# Fitting a nanobody to a strand-rich surface of TrkA

The site on the potassium transporter protein TrkA, from Actinomycetota, poses a problem of mixed chemistry. Its strands display aliphatic and aromatic side chains among polar and charged ones, next to an acidic loop. A binder must cover nonpolar surface without stranding polar groups away from water.

Target sequence, possibly a single domain: MHIDRTTVPGSGTLHHIVTRGGIRLAVLVGRDGDRQVFVYDDAKDEPATEVLLAPDEADGLAEILHSRPIADRVRTLERRVDALIGERGS

Starting nanobody: EVQLVESGGGLVQPGGSLRLSCAASGFTSNYSIDYWVRQAPGKGLEWVATIISSSGRTYYVDSVKGRFTISRDNAKKSLYLQMNSLRAEDTAVYYCARIPLIFGSGSDGGPGFEYRGQGTLVTVSS

Here is the predicted structure of the unmutated complex.
Amino acid sequence: MHIDRTTVPGSGTLHHIVTRGGIRLAVLVGRDGDRQVFVYDDAKDEPATEVLLAPDEADGLAEILHSRPIADRVRTLERRVDALIGERGS
Amino acid sequence: EVQLVESGGGLVQPGGSLRLSCAASGFTSNYSIDYWVRQAPGKGLEWVATIISSSGRTYYVDSVKGRFTISRDNAKKSLYLQMNSLRAEDTAVYYCARIPLIFGSGSDGGPGFEYRGQGTLVTVSS
Repeated sequence: MHIDRTTVPGSGTLHHIVTRGGIRLAVLVGRDGDRQVFVYDDAKDEPATEVLLAPDEADGLAEILHSRPIADRVRTLERRVDALIGERGS
Repeated sequence: EVQLVESGGGLVQPGGSLRLSCAASGFTSNYSIDYWVRQAPGKGLEWVATIISSSGRTYYVDSVKGRFTISRDNAKKSLYLQMNSLRAEDTAVYYCARIPLIFGSGSDGGPGFEYRGQGTLVTVSS
């Protein structure tokens, strides 16, 4: 999978994605946490389909797509919080 | 050749209004992310507002919410920034910018590039 990133100042990051299967996508990760997904078909350089995901919808989809369970990511976060609390406890 | 040209800047009193325009030429598609940034004297660039061409969805920096409105006229190929209730801290050079959403729309056939105009000066002073 090939990914190129373009910064949209203050607004977010636009990701241009080409999958191994040749599917072309663009994903704008917006400032408010919204995601806009642009799907391109094989025949055209213009977006064929556009999908807007609210932040909670994007998180839900990401959990479905993610290979690691959310429990593992929470444990990582808990370790970071524990380290920060230890630093403050002086 | 792709060009963006800003206009509509000037001197205005606090509380006044201005409408900035951005004329786009050389683009072959309406699919883009359009935005305004500004640069106050002696400061860096600050993002102001964004509009997504296909959905019409807009975003604003908190300091201009409720006062500024970004819009786009697809028929005229123009981007606008309506600025109301202007304050001294809004004094800046304003730039419009565009990132095309067409794969291969850049000069080298890659993903879209950011294009930015030369700017228009807005001075808010009594």

All structures and binding outcomes here are computational estimates, and none has been measured. Numbering is sequential along each chain and follows no antibody scheme. Each candidate makes replacements in the incumbent, the best binder so far.

## 1. p.Leu101Ile + p.Ile102Met + p.Phe103Arg

These replacements lie in CDR3, the binder's third recognition loop. Leu101 contacts target Leu14 and Phe38, Ile102 meets target Asp45 and Glu46, and Phe103 rests against target His16, Arg24, Leu25 and Tyr40.

The set is predicted to be tolerated, without gain, so the starting design remains the incumbent. Ile101 keeps target Phe38, Met102 reaches target Arg24 and Tyr40, and Arg103 forms a salt bridge with target Asp4. The new interactions may offset the lost aromatic packing.

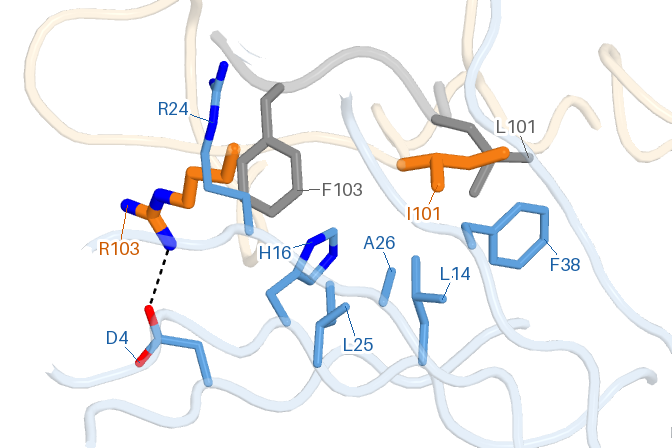
Replacements p.Phe103Arg and p.Leu101Ile near target Asp4, His16 and Phe38, with old side chains gray, new ones orange and target residues blue. These views use one predicted model apiece and draw its polar contacts as dashes; the text goes by what most predictions agree on, which may be fewer bonds.

## 2. p.Ile102Thr

Binder Ile102 holds a hydrocarbon side chain against the target's acidic Asp45 and Glu46. Threonine is also branched, but is smaller and bears a hydroxyl.

This candidate ranks higher and becomes the incumbent. Thr102 stays against target Asp45, while binder Phe103 gains contact with target Ile17 and a backbone hydrogen bond to target Arg24. A compact polar group probably suits the acidic loop better.

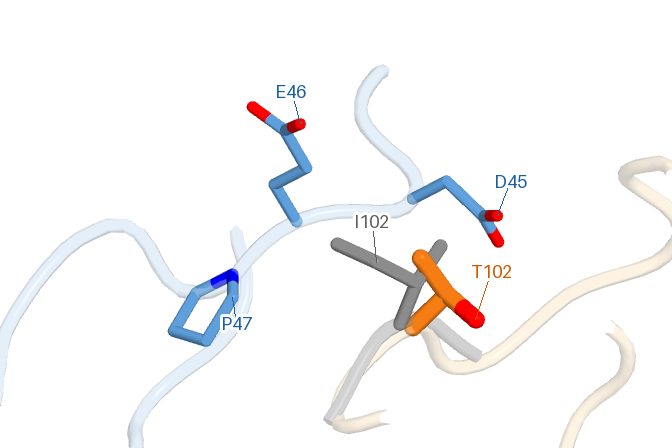
Replacement p.Ile102Thr beside target Asp45, Glu46 and Pro47.

## 3. p.Thr102Gly

Glycine removes the side chain with which binder Thr102 meets target Asp45.

The replacement is predicted to be damaging, and threonine stays. Gly102 only grazes Asp45, and the backbone bond from binder Phe103 to target Arg24 disappears. Lost packing and a more flexible loop could both contribute.

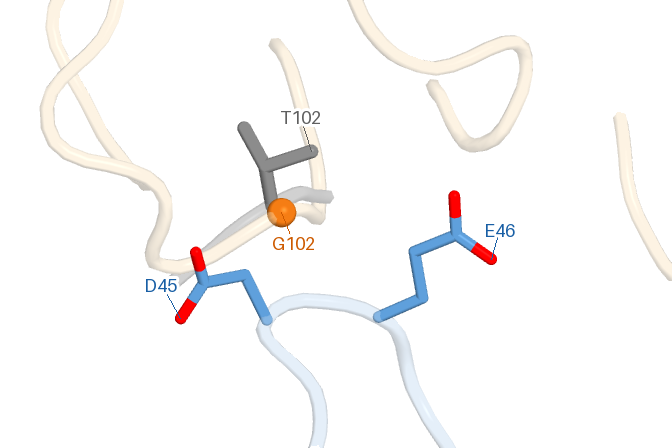
Replacement p.Thr102Gly beside target Asp45 and Glu46.

## 4. p.Thr28His + p.Ser29His + p.Arg57Tyr

In CDR1, Thr28 brushes target Glu46 and Ser29 hydrogen-bonds to it. In CDR2, Arg57 forms a salt bridge with target Asp34 and leans on target Leu52.

The candidate is predicted to bind more weakly and is set aside. Neither histidine holds a lasting contact, and Tyr57 retains only Leu52. The missing polar interactions are a plausible cause, although no single replacement can be blamed.

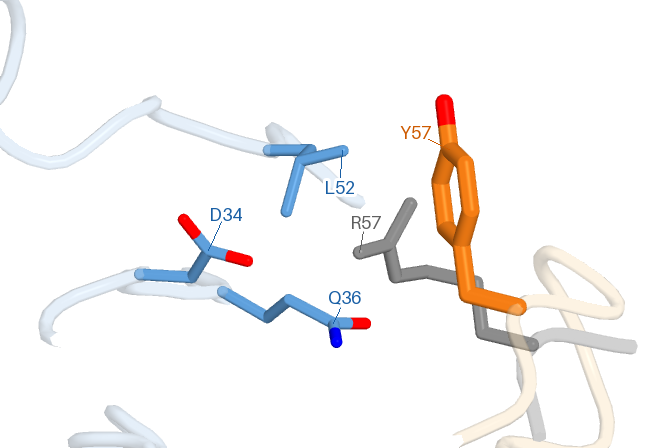
Replacement p.Arg57Tyr with target Asp34, Gln36 and Leu52.

## 5. p.Ser54Ala

Ser54 in CDR2 hydrogen-bonds to target Glu50, and alanine deletes its hydroxyl.

The ranking is essentially unchanged, and the incumbent keeps serine. Ala54 scarcely reaches Glu50. The hydrogen bond appears to be worth little, perhaps because water serves the carboxylate equally well.

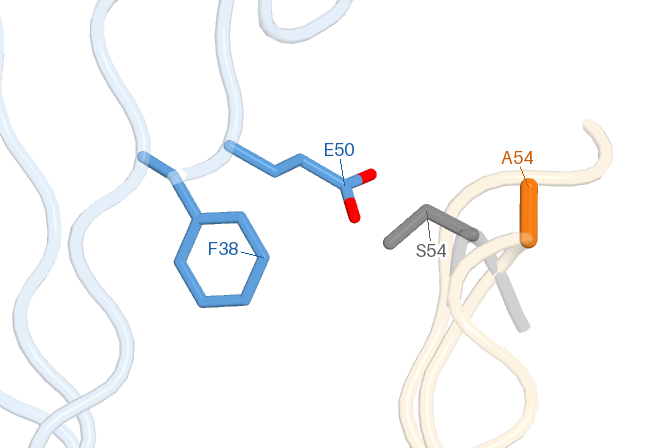
Replacement p.Ser54Ala near target Phe38 and Glu50.

## 6. p.Tyr35Ile + p.Ile52Arg + p.Leu101Phe

Each recognition loop receives a replacement. Binder Tyr35 covers target Pro9, Ile52 contacts target Leu28, and Leu101 lies on target Leu14 and Phe38, its backbone bonded to target Tyr40.

This combination ranks lower and is dropped. The binder shifts on the target. Arg52 gains a salt bridge to target Asp34 and a hydrogen bond to target Gln36, but Ile35 loses Pro9, and Phe101 trades the leucine's partners for target Pro47. The polar gains seem not to repay the disturbed packing.

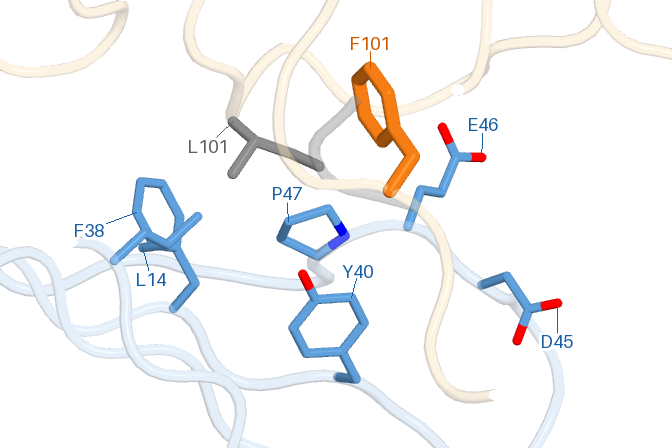
Replacement p.Leu101Phe among target Leu14, Phe38, Tyr40 and Pro47.

## 7. p.Ser54Phe + p.Gly104Asp + p.Glu114Thr

Binder Ser54 bonds to target Glu50. In CDR3, Gly104 lightly touches target Asp45, and Glu114 has no persistent partner.

Together the replacements are predicted to be advantageous, and all enter the incumbent. Phe54 spreads across target Phe38, Pro47, Ala48, Thr49 and Glu50. Asp104 makes a backbone hydrogen bond to target Asp45, despite bringing like charges close, and Thr114 skims target Thr6. The broad aromatic contact is the likeliest benefit, but this candidate does not isolate it.

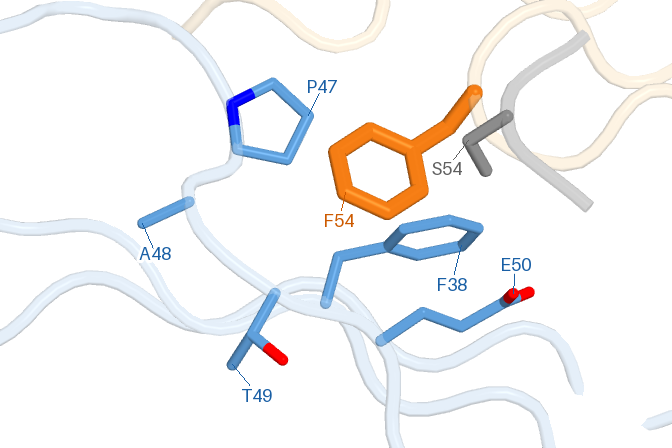
Replacement p.Ser54Phe with target Phe38 and Pro47 through Glu50.

## 8. p.Thr102Ile

Binder Thr102 now touches target Asp45 and bonds through its backbone to target His16. This replacement restores the original isoleucine.

Weaker binding is predicted, so threonine is retained. Ile102 again meets target Asp45 and Glu46, while binder Pro100 loses its backbone bond to His16. The preference for threonine thus holds in a second background, consistent with a cost for placing more hydrocarbon beside carboxylates.

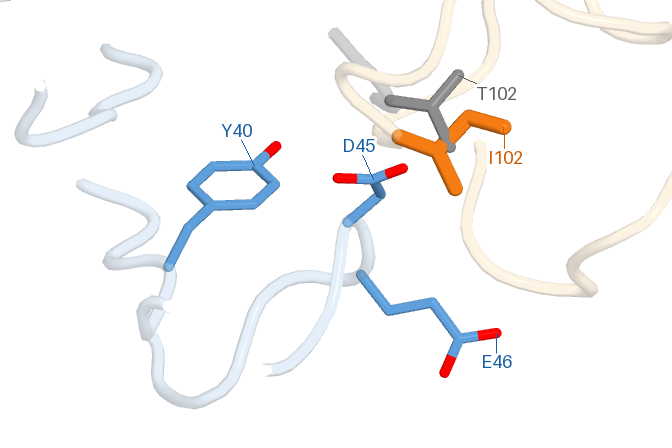
Replacement p.Thr102Ile near target Tyr40, Asp45 and Glu46.

## 9. p.Ile52Lys

Ile52 in CDR2 now sits against target Phe38. Lysine substitutes a flexible chain with a charged tip.

The candidate ranks lower and is not kept. Lys52 contacts target Leu28 instead, and binder Phe54 loses target Pro47 and Ala48. A charge probably fits poorly beside this nonpolar surface and may unsettle the nearby ring.

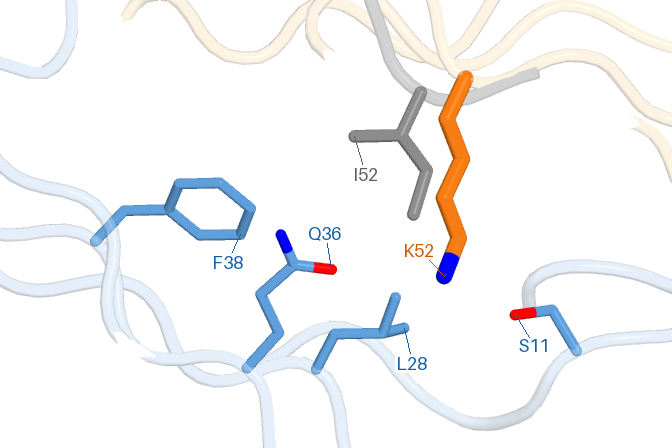
Replacement p.Ile52Lys among target Leu28, Gln36 and Phe38.

## 10. p.Asp108Gly

Asp108 in CDR3 makes no stable contact with the target. Glycine removes its charge and frees its backbone.

This candidate is predicted to bind more tightly and takes over as incumbent. Gly108 also lacks a steady partner, so contacts do not explain the result. Less repulsion from the target's acidic groups, or an easier loop turn, is possible.

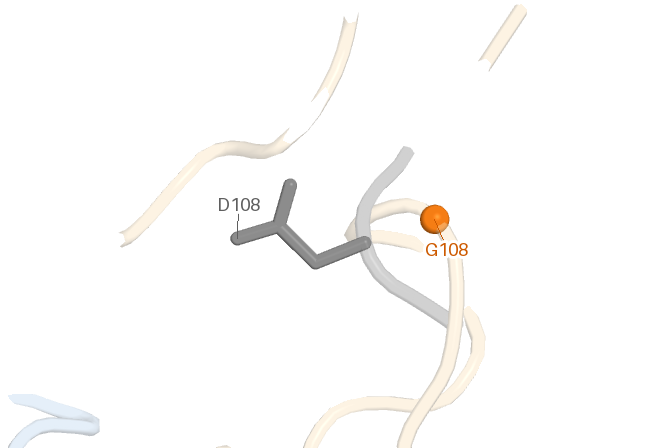
Replacement p.Asp108Gly, with no target residue near enough to draw.

## 11. p.Ile52Phe

Binder Ile52, still against target Phe38, gives way to a larger, aromatic side chain.

The replacement is predicted to be tolerated, with no advantage, and isoleucine stays. Phe52 lies against target Leu28 and Gln36, while binder Thr50 and Tyr59 lose hydrogen bonds to target Ser11 and Gln36, respectively. New packing may balance these losses, and the position seems to accept bulk more readily than charge.

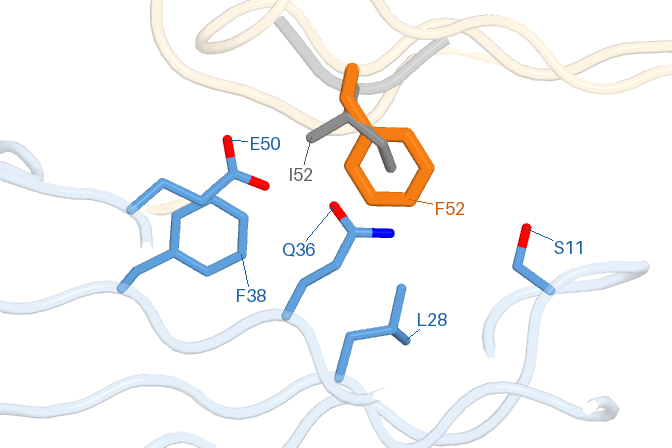
Replacement p.Ile52Phe with target Ser11, Leu28, Gln36 and Phe38.

## 12. p.Gly112Val

Gly112 in CDR3 makes a backbone hydrogen bond to target Thr6. Valine adds a branched side chain and restricts the backbone.

The candidate ranks far lower, leaving the incumbent in place. Val112 presses on target His16, the Thr6 bond is gone, and binder Pro100 and Thr102 lose their backbone bonds to His16. Glycine probably permits a close approach that valine obstructs.

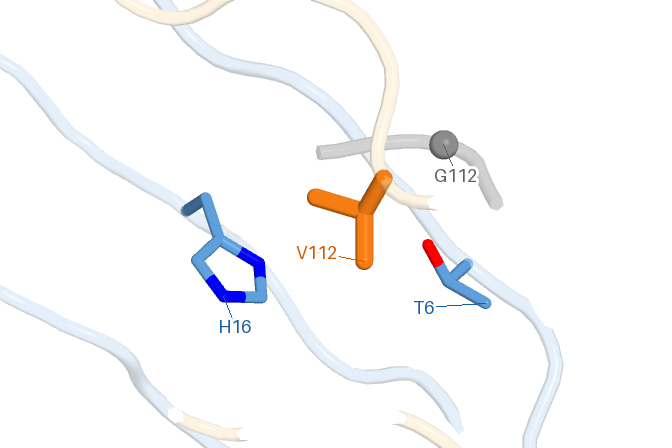
Replacement p.Gly112Val beside target Thr6 and His16.

## 13. p.Phe54Arg

Binder Phe54 covers target Phe38 and the stretch from Pro47 to Glu50. Arginine exchanges the ring for a long, cationic side chain.

The exchange is predicted to be damaging and is not adopted. Arg54 retains only Glu50, without forming a salt bridge to it. Because this replacement stands alone, it supports the inference that the ring's broad packing matters.

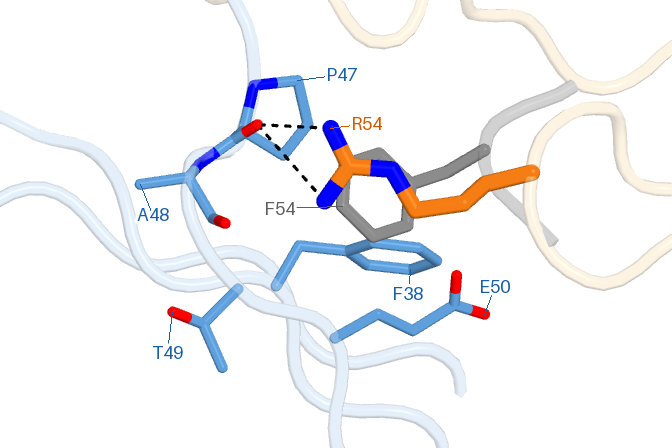
Replacement p.Phe54Arg with target Phe38 and Pro47 through Glu50.

## 14. p.Tyr35Val + p.Ile52Thr + p.Thr102Lys

Binder Tyr35 rests on target Pro9, Ile52 on target Phe38, and Thr102 on target Asp45, with a backbone bond to target His16.

The candidate is predicted to bind much more weakly and is discarded. The smaller Val35 and Thr52 hardly reach the target. Lys102 touches Asp45 but forms no salt bridge and lacks the His16 bond. Thinner nonpolar packing probably contributes, although the individual effects cannot be separated.

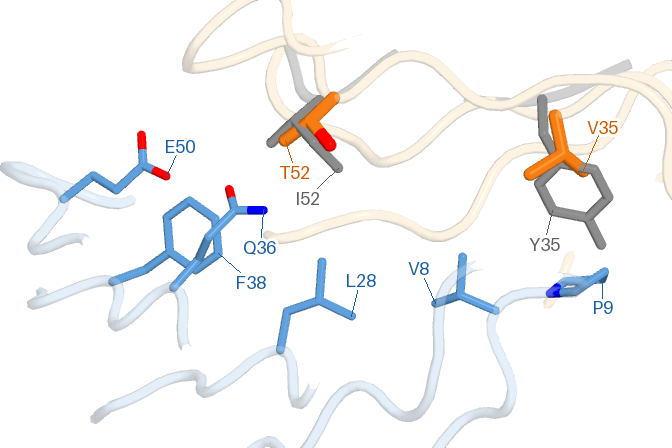
Replacements p.Ile52Thr and p.Tyr35Val near target Val8, Pro9, Gln36 and Phe38.

## 15. p.Ser29Asp + p.Phe54Leu + p.Ser55Leu

Binder Ser29 now only brushes target Glu46, and Ser55 skims target Gln36 and Glu50. Phe54 spans target Phe38 and Pro47 through Glu50.

This set ranks far lower, and the incumbent stands. Leu54 keeps only Phe38 and Glu50, Leu55 adds packing and a backbone bond to Glu50, and binder Asn30 gains bonds to Glu46. Losing the ring and placing Asp29 near a like charge may outweigh those gains.

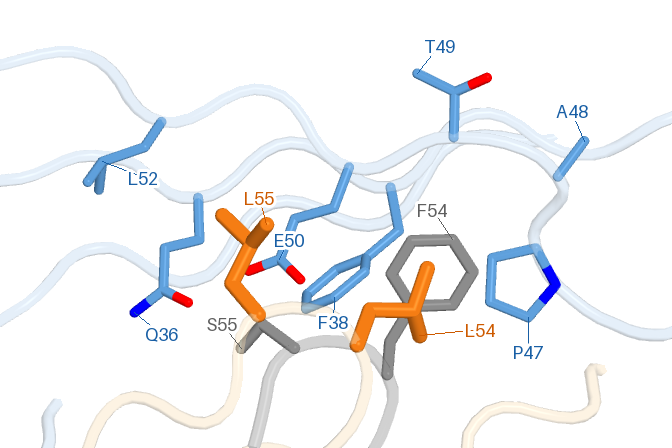
Replacements p.Phe54Leu and p.Ser55Leu with target Gln36, Phe38 and Pro47 through Glu50.

## 16. p.Leu101Lys

Binder Leu101 nestles among target Leu14, Phe38 and Pro47, its backbone bonded to target Tyr40. Lysine introduces a positive charge.

The replacement is predicted to be severely damaging, and leucine stays. The binder cannot be placed reliably, so no new contacts can be described. A likely explanation is the cost of stripping water from an ammonium group in a nonpolar patch.

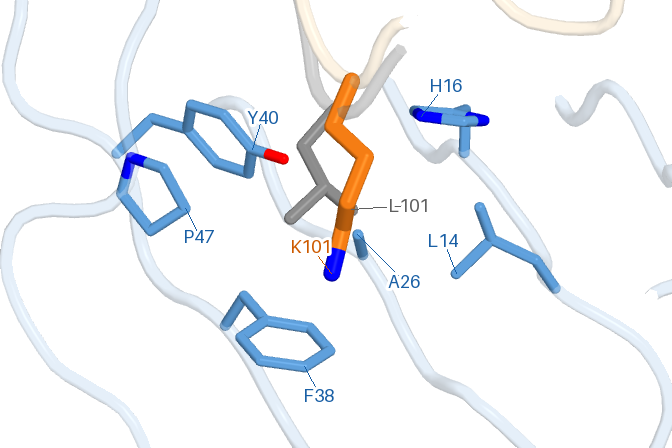
Replacement p.Leu101Lys with target Leu14, Phe38, Tyr40 and Pro47.

## 17. p.Gly110Pro

Gly110 in CDR3 has no lasting target contact. Proline constrains the backbone immediately before binder Pro111.

The candidate ranks higher and becomes the incumbent. Pro110 only grazes target Asp4. A backbone bond to target His16 passes from binder Pro100 to Leu101, and binder Asp104 no longer holds its charge close to target Asp45. The benefit may come from shaping the loop, since direct contact is slight.

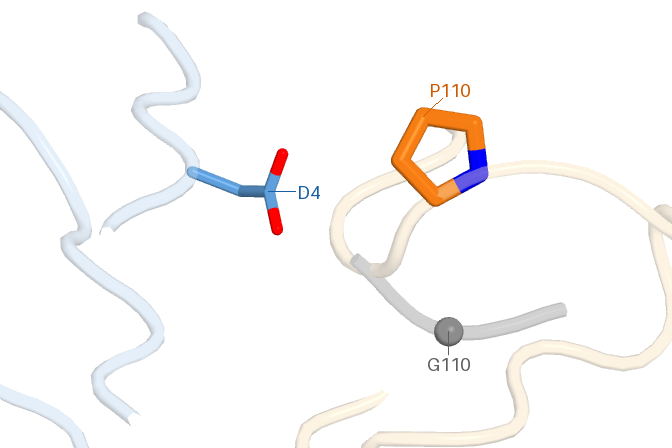
Replacement p.Gly110Pro near target Asp4, with the old binder laid onto the new pose.

## What the target asks of a binder

Candidate 17 is the best overall. It carries p.Ser54Phe + p.Ile102Thr + p.Gly104Asp + p.Asp108Gly + p.Gly110Pro + p.Glu114Thr, ranks far higher than the starting design, and has a confidently predicted interface.

Final sequence: EVQLVESGGGLVQPGGSLRLSCAASGFTSNYSIDYWVRQAPGKGLEWVATIISFSGRTYYVDSVKGRFTISRDNAKKSLYLQMNSLRAEDTAVYYCARIPLTFDSGSGGPPGFTYRGQGTLVTVSS

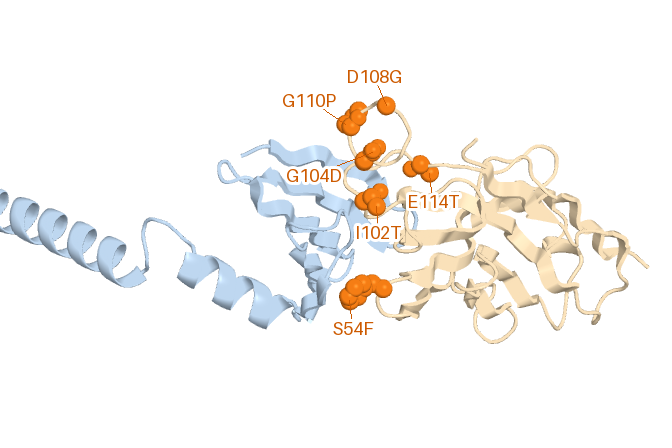
The final complex, with the target pale blue, the binder pale orange and side chains that differ from the start as orange spheres.

The predictions favor a nonpolar core around target Phe38, built from an aromatic ring at binder position 54, an aliphatic side chain at 101 and a hydrophobic one at 52. Binder Ile33, Tyr35, Trp47 and Ile99 extend the cover over target Val8 and Pro9. Binder Phe103 packs broadly around target His16 and Tyr40, although one combination replaces it without predicted loss.

Beside the acidic loop, the predictions favor small, polar threonine at binder position 102 over isoleucine or glycine. They also favor glycine at 108 and 112 and proline at 110, in a CDR3 whose backbone bonds to target Thr6, His16, Tyr40 and Asp45.

The replacements to avoid, by the same predictions, put positive charge at binder positions 52, 54 or 101, add bulk at 112, or shrink several packing side chains together.